The starting design was an 82-residue minibinder that lay with its first strand along a strand of the RNA-binding protein Hfq from Bacillota. All structures and effects described here were computed, with predicted complexes assessed at the interface, and none was measured.

Target sequence: MKTTTNLQDVFLNKARKDNTVITIYLINGYQIKGTVKGFDNYTIILDSEGKQQLIYKHAISTIIPVKSINLVNRNTEGE

Starting binder: SIFLNFESEEEYREFIRDVSEESGVSEKEVERIFRENMKRMGLEIQVEPDGTVEMVVDVDELPEDVREAFLRVMRRRHPGFN

Here is the predicted structure of the unmutated complex.
Amino acid sequence: MKTTTNLQDVFLNKARKDNTVITIYLINGYQIKGTVKGFDNYTIILDSEGKQQLIYKHAISTIIPVKSINLVNRNTEGE
Amino acid sequence: SIFLNFESEEEYREFIRDVSEESGVSEKEVERIFRENMKRMGLEIQVEPDGTVEMVVDVDELPEDVREAFLRVMRRRHPGFN
Repeated sequence: MKTTTNLQDVFLNKARKDNTVITIYLINGYQIKGTVKGFDNYTIILDSEGKQQLIYKHAISTIIPVKSINLVNRNTEGE
Repeated sequence: SIFLNFESEEEYREFIRDVSEESGVSEKEVERIFRENMKRMGLEIQVEPDGTVEMVVDVDELPEDVREAFLRVMRRRHPGFN
């Protein structure tokens, strides 16, 4: 009974592993730039200029990495 | 790649319509282009139980007309977007 991770988690995990700078756009129009240090089911820890910021996943509208990330190599275990 | 979260299927459809209008490409073809874009990454557009729609876009792999329209729509929706 394996649960497939959602697209957001797939994206965040790749960004974390690559240590790629991302810009997160929130649904309220605010934006935050930094690198992913970790995340759980509800929150993300972003390191922005040496300060860690907690971001709620439900508040995220868009995530844009400064450098393209390649998602092709992971979790092709669909049915 | 850019991660996008739409709060509802209606917002997703409005996004598709906006890209269609900006590109001159039909809504069906825009959706096909985005689906093929995700398929190349081994991903599918996801509709969550709460009605949100998630997708990922590999901008560099979009046809030029759709890519420019996508970026223009994104700039309109996210002030400060490059």

Binder F3 and N5 paired through backbone hydrogen bonds with target I63 and S61, while the F3 ring rested against target L7, Q8, F11 and I63. Binder M38, L43, Q46, E54 and V56 gathered around target L7. Along the target strand, binder I2 and F81 touched I64, and binder L4 and H78 touched T62.

## Variant 1: E7R+Q46E

With E7R+Q46E, the binder was predicted to bind much like the baseline, the best design so far. Binder R7 lay against target I27, which the glutamate had only grazed. Binder E46 kept the glutamine's hydrogen bond to the target L7 backbone and also touched N6. Neither edit was kept.

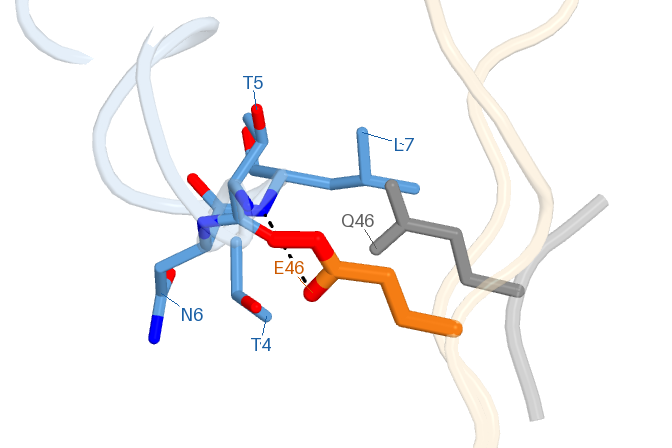
Q46E beside target T5, N6 and L7, with the old side chain gray, the new one orange and target residues blue. In every panel, a dashed line is a polar contact in that particular model; the discussion ignores those that don't recur across predictions.

## Variant 2: L4M+Q46R

For L4M+Q46R, the forecast was little change in binding, and the baseline stood. Binder M4 only brushed target T62, where leucine had packed. Binder R46 still touched target L7 but lost the hydrogen bond, suggesting that this bond was dispensable here.

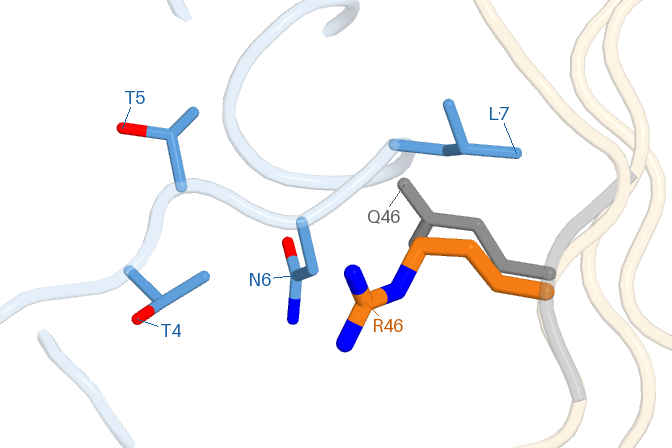
Q46R near target T5, N6 and L7.

## Variant 3: S1M+F34I+R40N+Q46I

Upon S1M+F34I+R40N+Q46I, the complex was predicted to form less readily, so the edits were dropped. Binder M1 and I46 gave up hydrogen bonds to the backbones of target I69 and L7, packing instead against F11 and L71, and T5 and L7, respectively. Binder positions 34 and 40 had little or no target contact. Losing both bonds may have mattered, as may shrinking F34 within the binder.

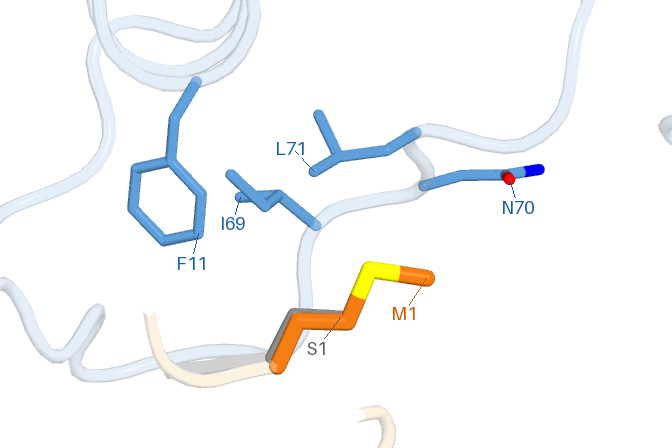
S1M near target F11, I69 and L71.

## Variant 4: S1R+M41V+D60N

The S1R+M41V+D60N variant was predicted to bind far more loosely and was discarded. It could not be placed reliably on the target. Previously, binder S1 had bonded to target I69, M41 had touched target L71, and D60 had skimmed target S68. All three edits thus bordered one target loop, but their effects could not be separated.

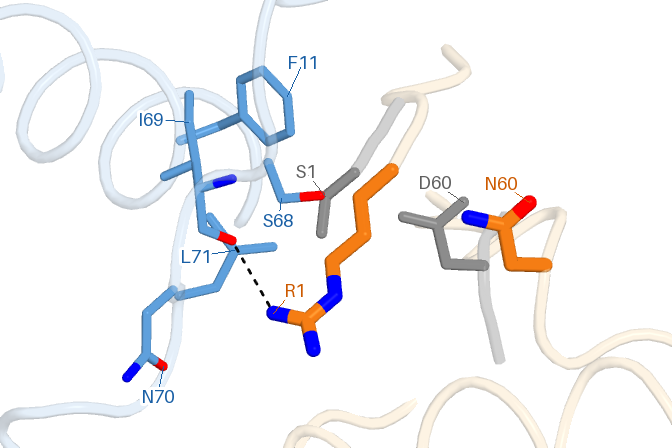
S1R and D60N beside target S68, I69 and L71.

## Variant 5: I2L+F3E

The verdict on I2L+F3E was likely much worse binding, with an uncertain binding position, and both edits were rejected. Binder I2 had packed against target I64, and F3 had filled the patch around target L7, F11 and I63. A charged glutamate is costly to bury among such side chains, making F3E the likelier cause.

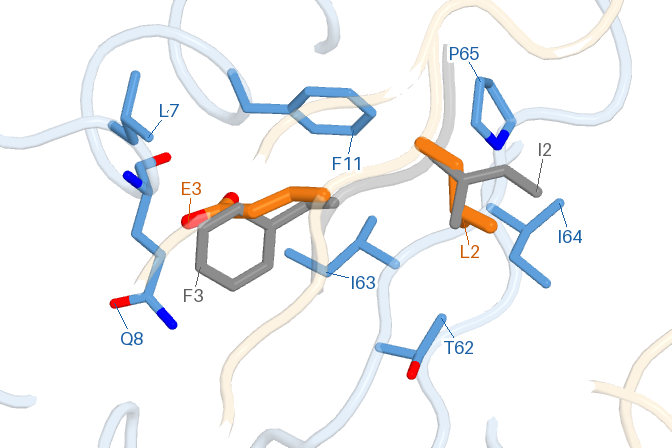
F3E and I2L laid onto the earlier design's pose, near target L7, F11, I63 and I64.

## Variant 6: I2D+V56M+F81Y

After I2D+V56M+F81Y, the modelled complex formed far less readily and had no dependable arrangement. The baseline remained. Binder I2 and F81 had both covered target I64, a hydrophobic residue that may be poorly served by more polar partners. Methionine might also have crowded target L7, F11 and L71, where binder V56 had fitted.

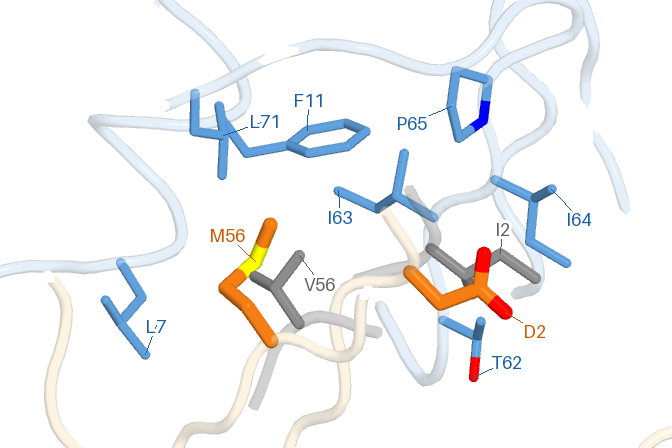
V56M and I2D near target L7, F11, I64 and L71.

## Variant 7: S1W+Q46N+E54K

With S1W+Q46N+E54K, predicted binding was looser, and the variant was set aside. Its position was too uncertain to show new contacts. Tryptophan removed the binder serine that had bonded to target I69, while the other edits shortened one neighbor of target L7 and reversed the charge of another. Any of these could have contributed.

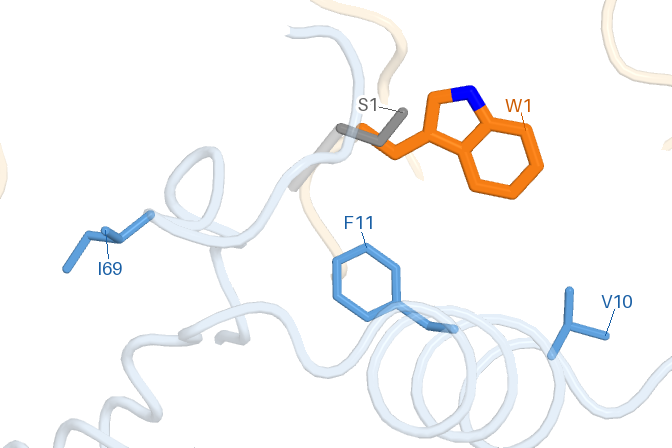
S1W near target V10, F11 and I69.

## Variant 8: I2M+E7F+M74F+G80P

For I2M+E7F+M74F+G80P, essentially unchanged binding was expected, and nothing was carried forward. Binder M2 still packed against target I64. Binder F7 spread over target I27, H58 and I60, and F74 over Y25, T62 and I64, while P80 lost a faint contact with Y25. However, binder L4 and H78 stopped packing on target T62, and Q46 lost its hydrogen bond. Gains and losses apparently cancelled.

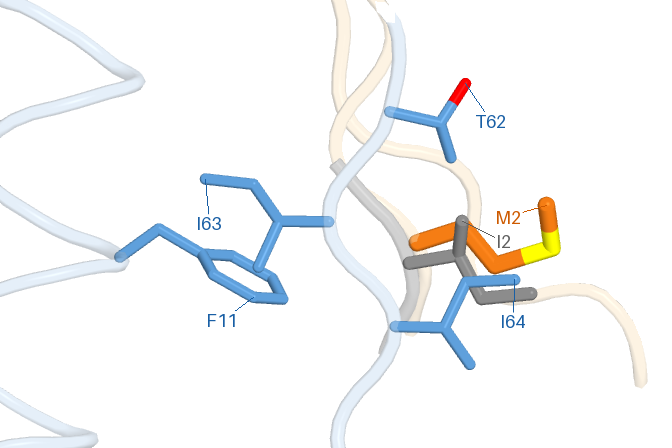
I2M near target T62, I63 and I64.

## Variant 9: F3I+R40Q

Upon F3I+R40Q, the complex was computed to form much less readily, with no trustworthy placement, and the edits were abandoned. Binder R40 had scarcely reached target V72, so suspicion fell on F3I. Isoleucine is hydrophobic, but probably could not fill the space that the flat ring occupied against target F11 and I63.

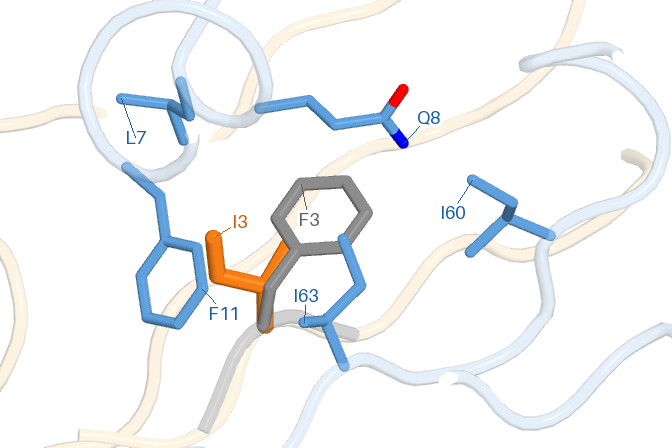
F3I among target L7, Q8, F11 and I63.

## Variant 10: M38L+E54L+V56I+L71K

The M38L+E54L+V56I+L71K variant was predicted to bind more tightly and became the baseline. Binder L54 touched target L7 as glutamate had, but offered a nonpolar surface, plausibly a better match for leucine. Binder I56 kept the valine's contacts, L38 lost touch with target L7, and binder position 71 stayed off the interface. No edit's share was isolated.

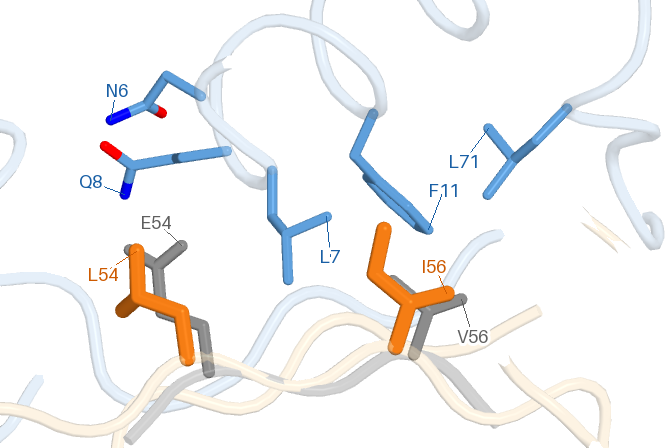
V56I and E54L near target L7, F11 and L71.

## Variant 11: Q46E+T52S+I56V

The outlook for Q46E+T52S+I56V was likely better binding, and all three edits were kept. Binder E46 again added target N6 while keeping its hydrogen bond, and S52, like the threonine, made no lasting target contact. Restoring binder V56 preserved that position's partners, while binder L38 gained contact with target L7, and L43 with target L71. The smaller valine may have let these neighbors settle closer.

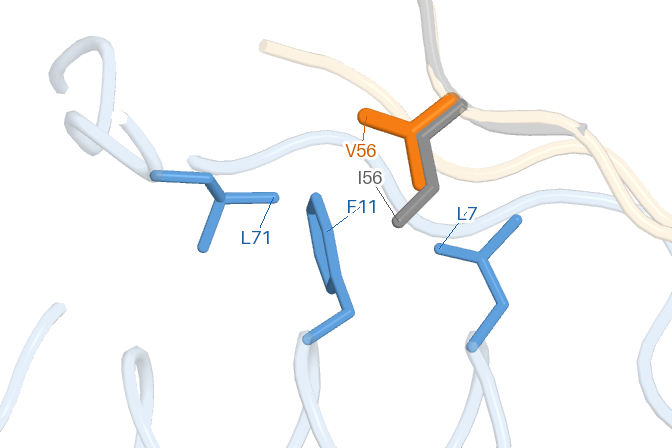
I56V among target L7, F11 and L71.

## Variant 12: E7R+V73A

After E7R+V73A, the complex was predicted to form more readily, giving a new baseline. Binder R7 only grazed target I27, against which the glutamate had by then packed, and position 73 remained away from the target. Yet unedited binder R77 gained hydrogen bonds to target S61 and T62. The benefit may have been indirect, perhaps through a shift of the helix carrying A73 and R77.

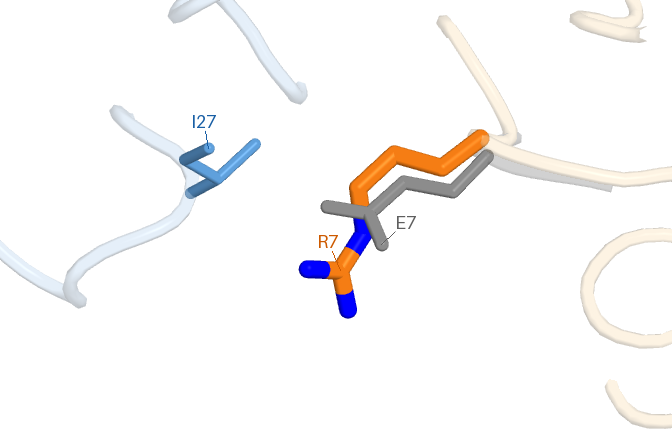
E7R beside target I27.

## Variant 13: F3L+E46L+E48Y

With F3L+E46L+E48Y, the binder was expected to bind far more loosely, and the edits were discarded. No credible placement emerged. Leucines replaced both the binder ring against target F11 and I63 and the glutamate bonded to target L7, while tyrosine added bulk near target N6. The result echoed the earlier losses of F3, though again other edits accompanied it.

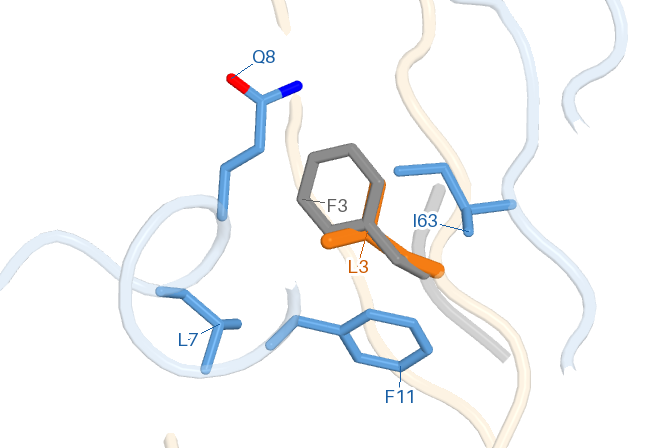
F3L among target L7, Q8, F11 and I63.

## Variant 14: Y12F+D18N+N82Q

For Y12F+D18N+N82Q, the forecast was better binding, and this variant became the baseline. None of these binder positions, two in the first helix and one at the chain's end, held a steady target contact before or after. Binder M41 even lost contact with target L71. The contacts did not explain the gain.

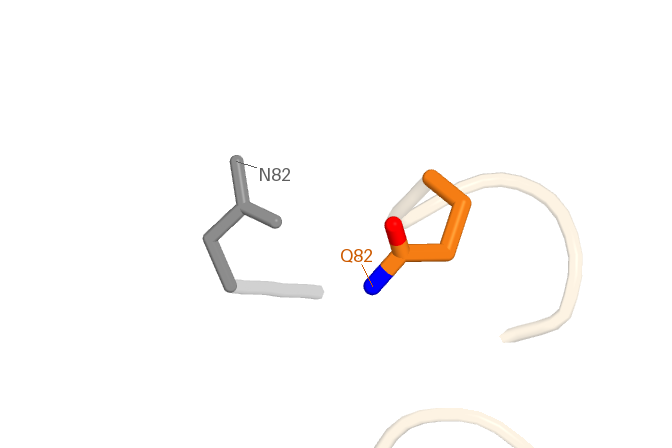
N82Q, with the old binder laid onto the new pose and no target residue close enough to draw.

## Variant 15: E21R+V56I+D65N

Upon E21R+V56I+D65N, the modelled complex formed about as readily, so the baseline was retained. Binder positions 21 and 65 lay off the interface, and I56 touched the same residues as valine. Binder F3 regained target L7, and M41 replaced L43 against target L71. Position 56 seemed to accept either branched side chain.

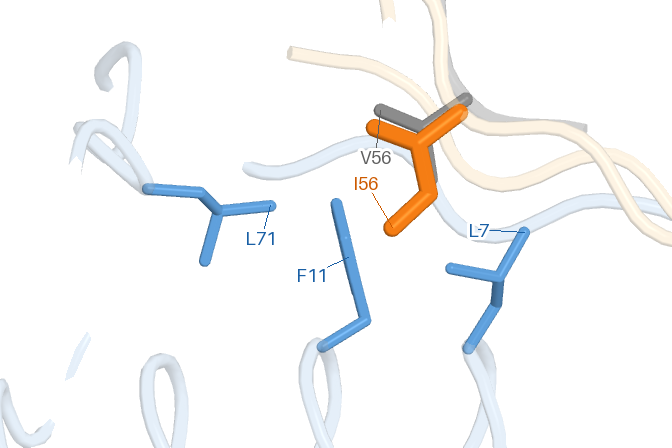
V56I among target L7, F11 and L71.

## Variant 16: I2T+E46R+E48N+L54M

The I2T+E46R+E48N+L54M variant was predicted to bind much more loosely and was not kept. Binder T2 still met target I64, though with less nonpolar surface. Binder R46 bonded to the backbone of target T5 instead of L7 and left N6, as did N48. Binder M54 added target Q8, and F3 regained L7, but binder N5 stopped packing against target S61. Since variant 2 had tolerated R46, several losses may have combined.

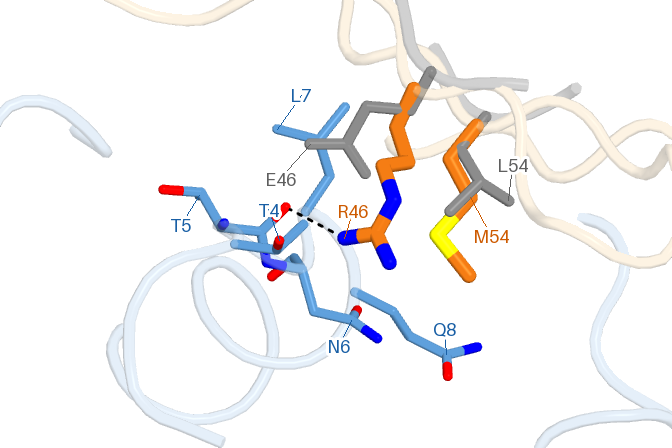
E46R and L54M near target T5, N6, L7 and Q8.

## The resulting design

Variant 14 was the best overall, with a confidently modelled interface and far better predicted binding than the start. It carried E7R+Y12F+D18N+M38L+Q46E+T52S+E54L+L71K+V73A+N82Q.

Final binder: SIFLNFRSEEEFREFIRNVSEESGVSEKEVERIFRENLKRMGLEIEVEPDGSVLMVVDVDELPEDVREAFKRAMRRRHPGFQ

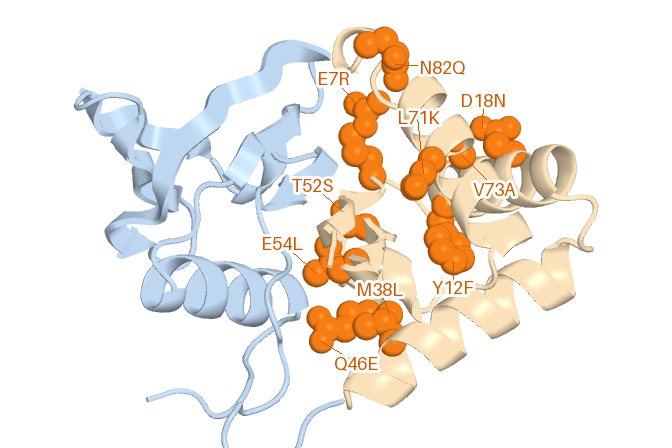
The final complex, with the target pale blue, the binder pale orange and side chains that differ from the start shown as orange spheres.

The predictions favored a binder strand paired with target S61 and I63 through N5 and F3, with phenylalanine's ring against target F11 and I63. Around target L7, they favored aliphatic side chains: leucine at binder positions 38, 43 and 54, and valine or isoleucine at 56. Target I64 suited hydrophobic partners such as binder I2 and F81. Polar groups served at the edges, with binder S1 bonding to target I69, E46 to the target L7 backbone, and R77 and H78 to target T62.

The predictions argued against replacing binder F3, even with another hydrophobic residue, putting polar residues at position 2, or enlarging S1. Each of those changes came with other edits, so these cautions remain inferences.